# Mutating a minibinder against a DUF5018 domain-containing protein

A phenylalanine sits on a loop of the target, a DUF5018 domain-containing protein from Pseudalgibacter alginicilyticus, near a helix bearing further aromatic side chains. A 63-residue helical minibinder is modelled against this site. All structures and outcomes here are computed, and none is measured.

Target sequence: MDIIIKNIKIMKNIKNILFFLLTIVMFSSCEPRVELDRGQWGNNSDLINVLLYVYEFDEHELQEFYDTGELTPSVRKVQRGTGVNIDDINHTASIDLPAAYSLVDDVVVIAVQHHGTLVEPLNGAPTMGLPADLTGGSYTYRIHSADGNYTDWVITVNQL

Starting binder: QRYYRRYFEAYSSSSRSRFYIRLLFILLELQEAKREGDPEEVEEIKEEAREAILEYWEEREAQ

In silico complex, binder last:
């Protein structure tokens, strides 16, 4: 093996070692897995909030683009749900979509804030975070806790 | 095209949802045409977007 080839391999190995060491340093400032006290945090499957986002175009932006061909209109995802009620005893919640918006005519997304690890739709409930048909009234979501337990929450979407 | 069909099938029953999905894909095409630097394609896509907007306004006014 030529001396030149060995020198090239040594330089590659040094570069890889330096990248590996840099990677270790960068991850040293991140807490790797911290052992959780499953007795205090592990059983939390609380529902904290329910949200309805509507996708909206700004009418002024639509008009300006139509008139000038400039300033490409943008879409916004805007929270329009109101009247949130959460019943921690019965594990039910409700949210209203105001009459200015329509579950049929608008593009609507349901989302939640929770203290669990995972929200699982049950019985064909809509996937949270994606546009969906929310005209079914009520949906069941399983919120998993870190200890492998869960609570089933019934969430009702009302069209005002 | 495959993404457009999926969303269109999900929302084809609503005029606002159809407009929303149609316009989103037109605007994505516009952004790509601008990035490629094809001014004739840019103007064609702008007209497609204007047509979609006009159709949406006309449907809304008819209700």
């Amino acid at each position: 093996m030529d001396i030149i080839i060995k020198n090239i391999k040594i330089m590659k190995n040094i570069k890889n070692i330096l990248f590996f060491l840099l990677t270790i340093v960068m991850f040293s400032s991140c807490e790797p897995r911290v052992e959780l006290d499953r007795g205090q945090w592990g059983n939390n499957s609380d529902l904290i909030n329910v949200l309805l986002y509507v996708y909206e175009f700004d009418e002024h932006e639509l008009q300006e683009f139509y008139d000038t061909g400039e300033l490409t209109p943008s879409v916004r995802k805007v929270q329009r749900g109101t009247g949130v009620n959460i019943d921690d005893i019965n594990h039910t919640a409700s949210i209203d979509l105001p009459a200015a918006y329509s579950l049929v005519d608008d593009v609507v997304v349901i989302a939640v804030q929770h203290h669990g690890t995972l929200v699982e739709p049950l019985n064909g409930a809509p996937t949270m975070g994606l546009p969906a048909d929310l005209t079914g009234g009520s949906y069941t979501y399983r919120i998993h806790s870190a200890d492998g337990n869960y609570t089933d929450w019934v969430i009702t979407v009302n069209q005002l | 095209q495959r993404y457009y069909r999926r969303y269109f099938e999900a929302y084809s029953s609503s005029s606002r949802s159809r407009f929303y999905i149609r316009l989103l894909f037109i605007l994505l095409e516009l952004q790509e045409a601008k990035r490629e630097g094809d001014p004739e394609e840019v103007e064609e896509i702008k007209e497609e977007a204007r047509e979609a907007i006009l159709e949406y306004w006309e449907e809304r006014e008819a209700q």

Initially, binder helix 2 lies across that phenylalanine, Phe57, and helix 3 meets target Leu62, Phe65 and Tyr66. The end of helix 1 and the following loop reach target Asp105 and Asp106. Mutations are always in the binder, and each mutant is compared with the parent, the best design so far.

## Leu23Arg/Leu27Met

Q: What happens when two helix 2 leucines become arginine and methionine?

A: Predicted binding is weaker. Arg23 still meets target Phe57, while Met27 keeps target Phe57 and Pro73 but loses Thr72. The binder moves, bringing its Tyr56 against target Leu62. A charge may suit this greasy surface poorly, but neither mutation is tested alone.

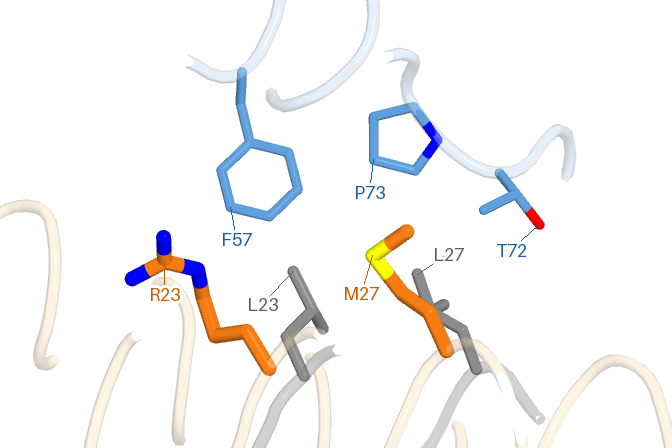
Leu23Arg/Leu27Met near target Phe57, Thr72 and Pro73, with the old binder laid onto the new pose; old side chains are gray, new ones orange and target residues blue. Only one of the repeated predictions is pictured each time, with dashes for its possible hydrogen bonds; the discussion ignores those that don't recur across predictions.

## Leu24Phe/Trp57Thr

Q: How does enlarging a helix 2 residue while shrinking one in helix 3 fare?

A: Predicted binding is far weaker, and the mutant cannot be placed reliably. In the parent, Leu24 touches target Phe57 and Val75, while Trp57 covers target Leu62, Gln63 and Tyr66 and hydrogen-bonds to Glu59. Crowding at one site or lost coverage at the other could be responsible.

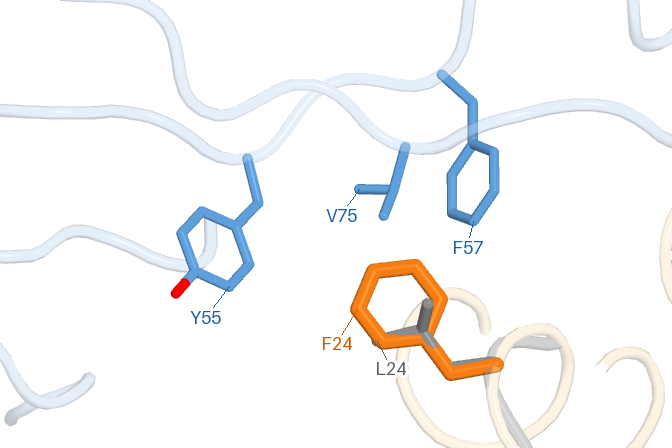
Leu24Phe near target Tyr55, Phe57 and Val75, with the mutant laid onto the parent's pose.

## Leu23Phe/Leu24Ile

Q: What if neighbouring helix 2 leucines become other hydrophobic residues?

A: Predicted binding is about the same. Phe23 reaches beyond target Phe57 to Leu62 and Pro73, whereas Ile24 keeps Phe57 but loses Val75. Binder Tyr20 also leaves target Tyr55 as the binder resettles. Gains and losses may cancel.

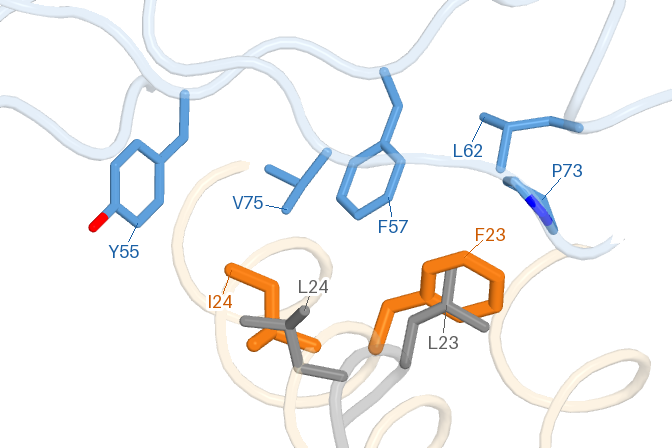
Leu23Phe/Leu24Ile with target Tyr55, Phe57, Leu62, Pro73 and Val75.

## Leu27Tyr

Q: What does a tyrosine do midway along helix 2?

A: It makes predicted binding weaker. Leu27 touches target Phe57, Thr72 and Pro73, but Tyr27 retains only Thr72. The displaced binder gains contact between its Tyr7 and target Leu130, yet its Ser17, Tyr20 and Leu24 lose target Asp105, Tyr55 and Phe57, respectively. The ring probably fits poorly where a compact aliphatic group sat.

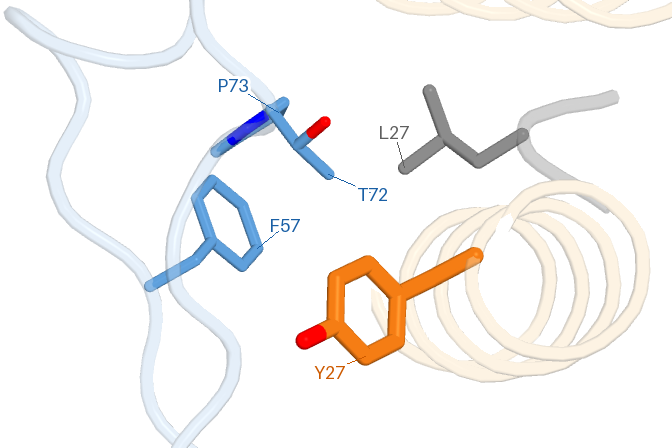
Leu27Tyr with target Phe57, Thr72 and Pro73.

## Leu54Thr

Q: How does a small polar residue compare with this helix 3 leucine?

A: Predicted binding hardly changes. Thr54 replaces nonpolar contact with target Tyr66 by a hydrogen bond, and binder Tyr56 bonds to target Glu59 in the adjusted pose. Tyrosine offers both a ring and a hydroxyl, which may explain why either partner serves.

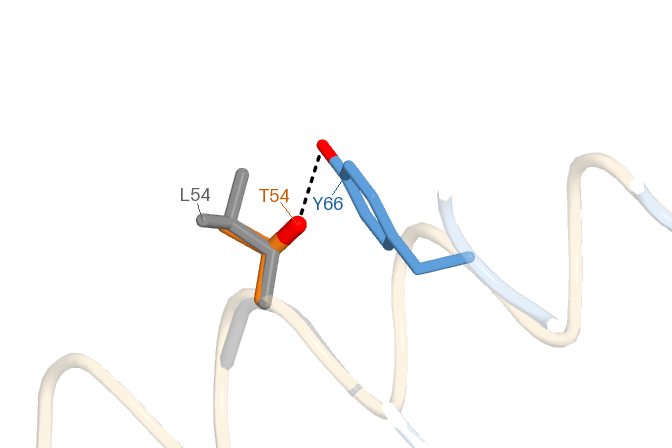
Leu54Thr beside target Tyr66, with the old binder laid onto the new pose.

## Tyr56Arg

Q: What follows from adding a positive charge to helix 3?

A: The mutant is level with the parent in predicted binding. Tyr56 only grazes target Glu59, and Arg56 forms no lasting contact despite its complementary charge. The binder moves and its Leu24 leaves target Phe57, without evident cost.

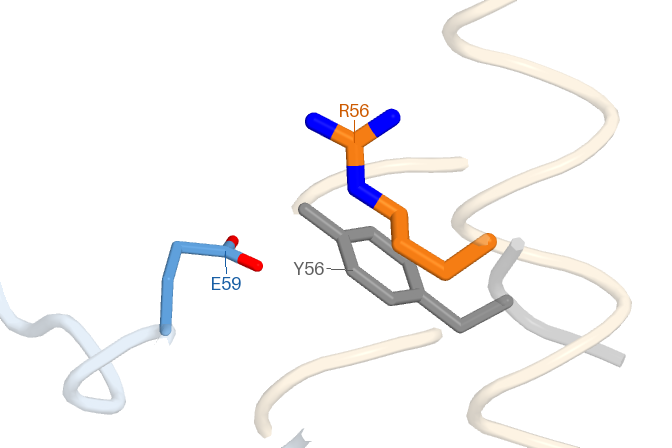
Tyr56Arg near target Glu59.

## Ser14Arg

Q: How does arginine fare at the end of helix 1?

A: Predicted binding stays much as it was. Ser14 hydrogen-bonds to the backbone of target Val104 and Asp105 and to the Asp105 side chain. Arg14 merely brushes them in an altered pose, suggesting those bonds contribute little overall.

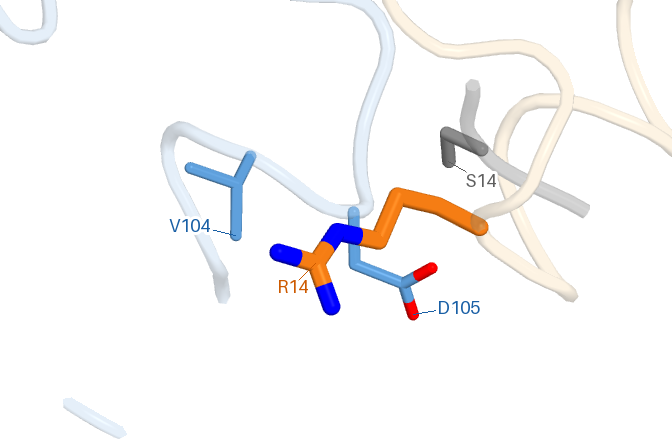
Ser14Arg with target Val104 and Asp105.

## Tyr11Phe/Trp57Lys

Q: What if helix 1 loses a hydroxyl and the helix 3 tryptophan becomes lysine?

A: Weaker binding is predicted. Phe11 loses the tyrosine's contact with target Pro131, and Lys57 keeps none of the tryptophan's contacts with target Glu59, Leu62, Gln63 and Tyr66. Binder Ile53 also leaves target Leu62. Losing the broad indole ring is a plausible cause, though both mutants lacking it carry another mutation.

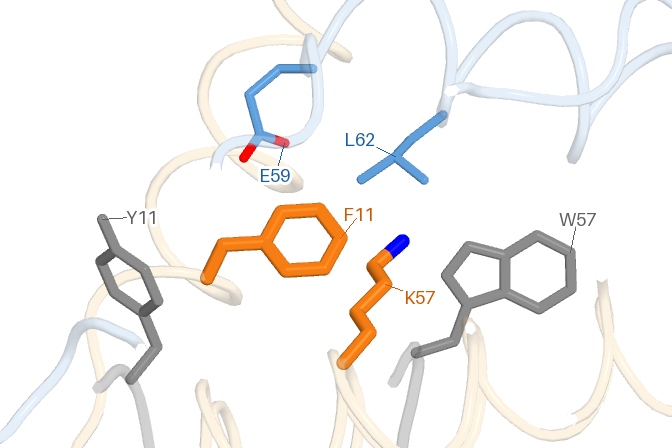
Tyr11Phe/Trp57Lys near target Glu59 and Leu62, with the old binder laid onto the new pose.

## Arg16Lys/Leu27His

Q: What comes of lysine in the first loop and histidine in helix 2?

A: Predicted binding comes out weaker. Lys16 preserves the arginine's contacts, including the salt bridge to target Asp106. His27 hydrogen-bonds to target Thr72 but abandons Phe57 and Pro73. The binder slides, so that its Phe19 and Leu23 reach those two residues while its Leu24 leaves Phe57, among other exchanges. The resemblance to Leu27Tyr points to histidine, without isolating it.

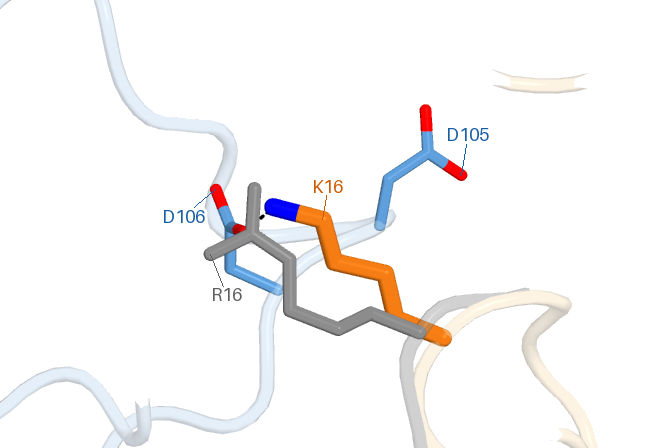
Arg16Lys beside target Asp105 and Asp106, with the old binder laid onto the new pose.

## Ser14Val

Q: What does a nonpolar residue do at the end of helix 1?

A: Predicted binding is essentially unchanged. The binder repositions, and Val14 retains none of the serine's bonds to target Val104 and Asp105. As with arginine, they appear dispensable.

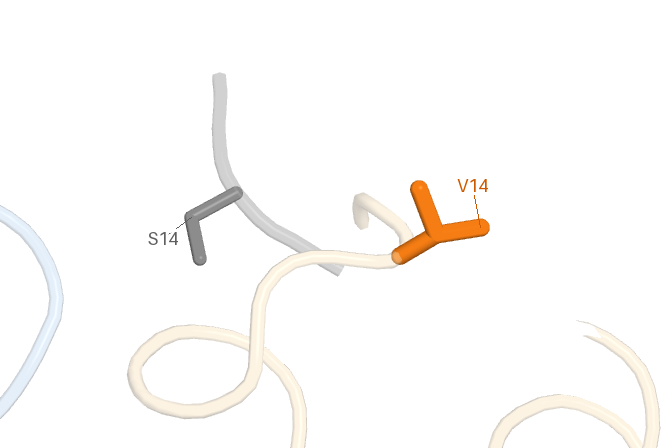
Ser14Val, with the old binder laid onto the new pose and no target residue near enough to draw.

## Leu23Tyr/Arg50Ile

Q: How do tyrosine in helix 2 and isoleucine in helix 3 fare together?

A: Predicted binding is weaker, with the mutant's placement too uncertain to read contacts. The parent's Leu23 touches target Phe57, while Arg50 lies against target Tyr66 and hydrogen-bonds to its backbone. Isoleucine's side chain cannot make that bond, but either mutation could be responsible.

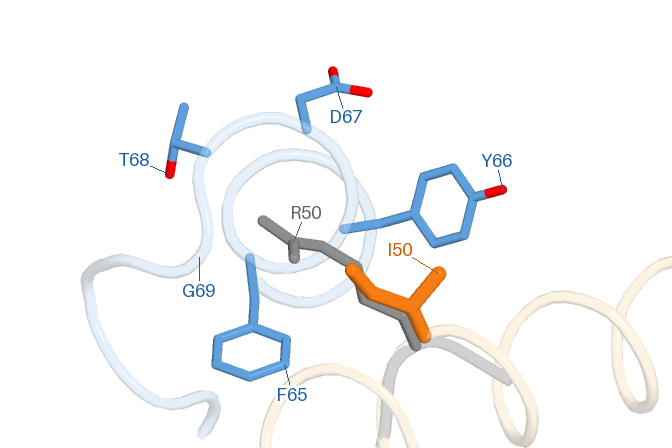
Arg50Ile near target Phe65, Tyr66, Asp67, Thr68 and Gly69, with the mutant laid onto the parent's pose.

## Leu27Ile

Q: What happens when this helix 2 leucine becomes its isomer?

A: Little changes in predicted binding. Ile27 keeps target Pro73 but loses Phe57 and Thr72, and binder Lys46 loses its salt bridge to target Glu70. Since Tyr27 and His27 also lose Phe57, that contact alone cannot explain the differences; compact aliphatic shape may matter more.

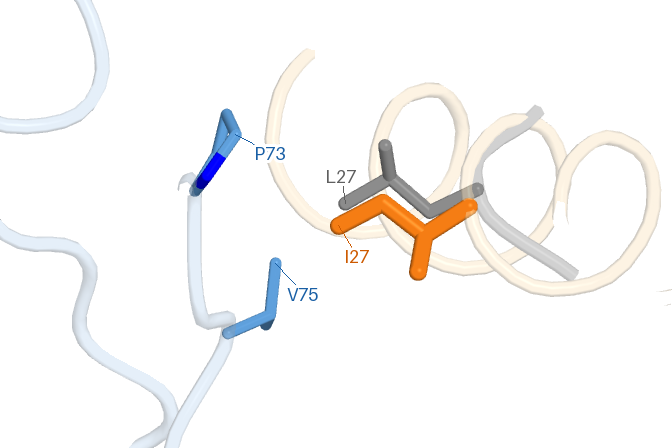
Leu27Ile near target Pro73 and Val75, with the old binder laid onto the new pose.

## Phe19Tyr

Q: What does an added hydroxyl do near the start of helix 2?

A: Predicted binding is far stronger, and this mutant becomes the parent. Phe19 touches target Leu62, yet Tyr19 has no persistent target contact. The binder settles differently: its Tyr7 reaches target Leu130, Leu23 reaches Leu62, and Leu24 reaches Tyr55. Meanwhile binder Ser17 loses its backbone-to-backbone bond with target Asp105, Tyr20 leaves Tyr55, and Leu27 leaves Thr72. The benefit may come from this reseating, though the contacts do not show why a hydroxyl causes it.

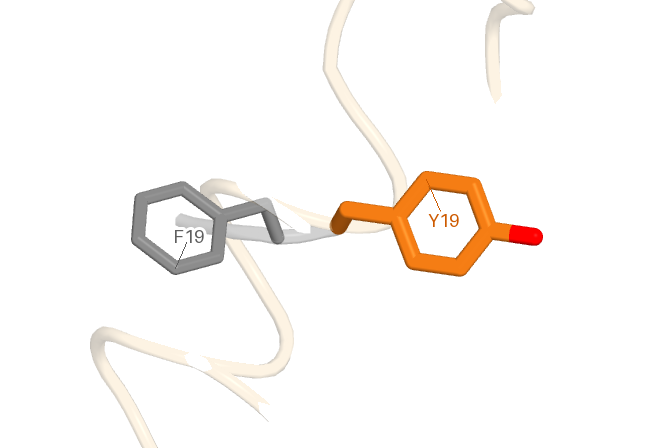
Phe19Tyr, with the old binder laid onto the new pose and no target residue near enough to draw.

## Leu23Tyr/Lys34Leu

Q: What if helix 2 gains a tyrosine and loses a lysine?

A: Far weaker binding is predicted. Tyr23 keeps the leucine's contacts with target Phe57 and Leu62. Leu34 still touches target Thr72 but loses the lysine's hydrogen bond. Binder Gln31 also loses target Val75, including a backbone bond, and Tyr11 leaves target Val107. The lost bonds may matter, but Tyr23 appears in an earlier setback too, so the cause remains unresolved.

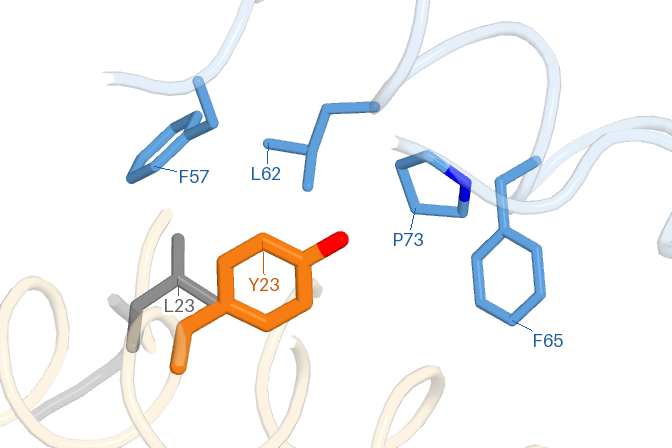
Leu23Tyr with target Phe57, Leu62, Phe65 and Pro73.

## Leu24Phe

Q: How does this helix 2 phenylalanine fare as a single mutation?

A: Predicted binding becomes far weaker. The parent's Leu24 nestles among target Tyr55, Phe57, Val75 and Val107; Phe24 loses Phe57. As the binder moves, its Leu30 gains target Phe65, but Leu28 leaves Tyr55 and Gln31 leaves Val75. The ring seems too bulky for this hollow, consistent with Leu24Phe/Trp57Thr.

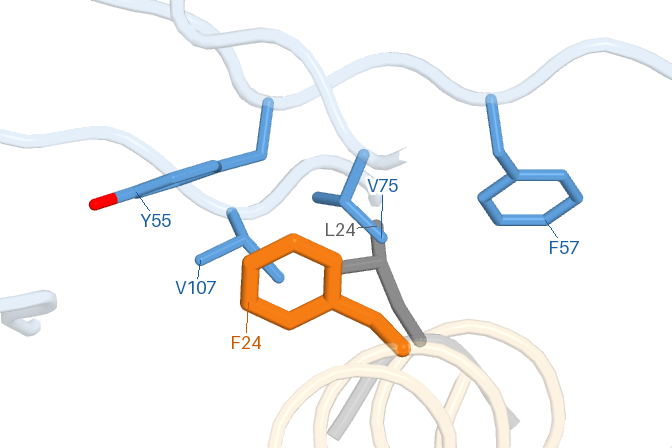
Leu24Phe among target Tyr55, Phe57, Val75 and Val107.

## Tyr4Trp/Leu24Ile

Q: What comes of a larger ring in helix 1 and isoleucine in helix 2?

A: Predicted binding is stronger, and both mutations pass into the new parent. Trp4 reaches target Pro131, whereas Tyr4 has no stable contact. Ile24 preserves the leucine's contacts with target Tyr55, Phe57, Val75 and Val107, and binder Ser15 gains a hydrogen bond to target Asp105. An indole against proline is favorable chemistry, but neither mutation can be credited separately.

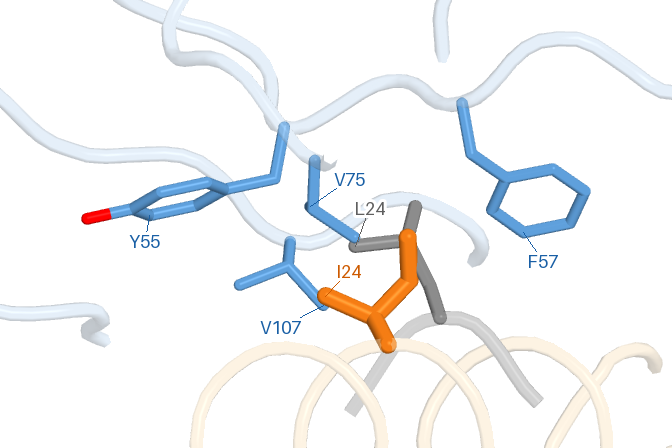
Leu24Ile among target Tyr55, Phe57, Val75 and Val107.

## Ser13Thr

Q: What does an extra methyl group do late in helix 1?

A: Predicted binding is similar, so the parent stays. Neither serine nor threonine engages the target consistently. Binder Ser17 loses a backbone hydrogen bond to target Asp105, apparently at little cost.

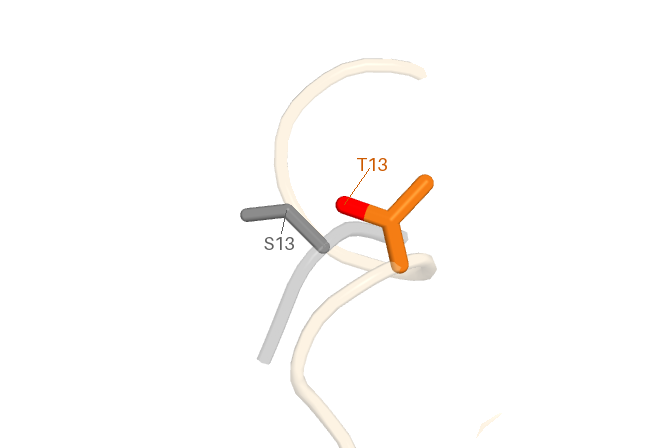
Ser13Thr, with no target residue near enough to draw.

## Tyr3Pro

Q: How does proline fare at the start of helix 1?

A: It leaves predicted binding about the same, and the parent is kept. Neither residue holds a target contact. Proline is often tolerated in a helix's first turn, which may explain the indifference.

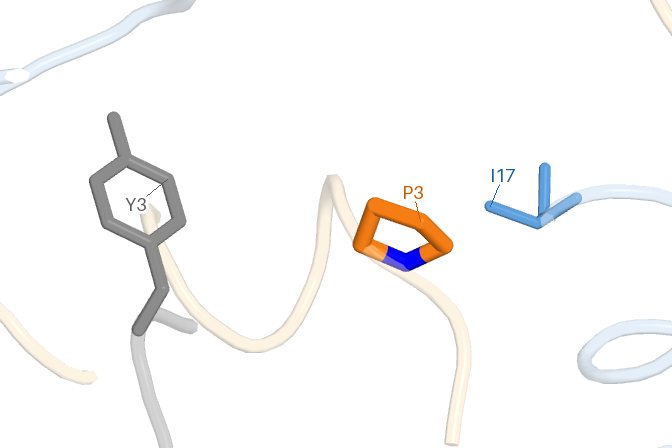
Tyr3Pro near target Ile17, with the old binder laid onto the new pose.

## The final design

The best design is Tyr4Trp/Phe19Tyr/Leu24Ile. Its predicted binding is far stronger than the starting binder's, and its interface is modelled with confidence.

Final binder: QRYWRRYFEAYSSSSRSRYYIRLIFILLELQEAKREGDPEEVEEIKEEAREAILEYWEEREAQ

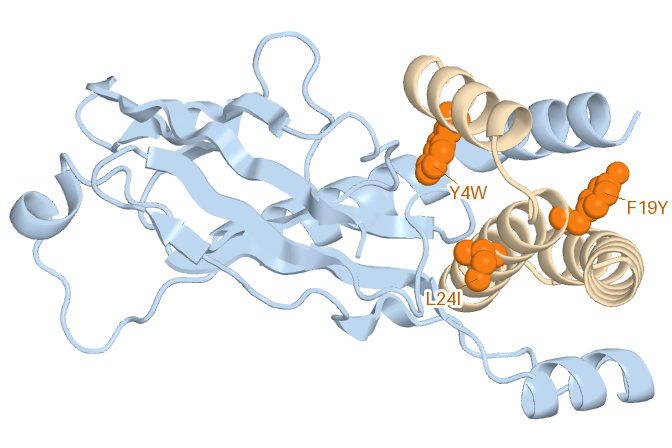
The final complex, with the target pale blue, the binder pale orange and side chains differing from the start as orange spheres.

## What this target wants

The predictions favor compact aliphatic side chains on binder helix 2, against target Tyr55, Phe57, Pro73, Val75 and Val107. Leucine or isoleucine suits positions 24 and 27. Position 23 accommodates leucine or, in one paired mutant, phenylalanine. Tyrosine is favored over phenylalanine at 19, apparently indirectly.

On helix 3, the modelled interface uses binder Ile53 and the broad Trp57 ring to cover the target helix around Leu62 and Tyr66. Binder Gln31, Lys34 and Arg50 hydrogen-bond to target Val75, Thr72 and Tyr66, Arg60 pairs with target Glu59, and Trp4 meets target Pro131. These are sensible to retain, although their individual contributions are untested. Binder positions 3, 13, 14, 54 and 56 tolerate the substitutions tried.

The predictions argue most clearly against phenylalanine at 24 and tyrosine at 27. On evidence from paired mutations only, they also discourage arginine or tyrosine at 23, methionine or histidine at 27, and replacing Lys34, Arg50 or Trp57.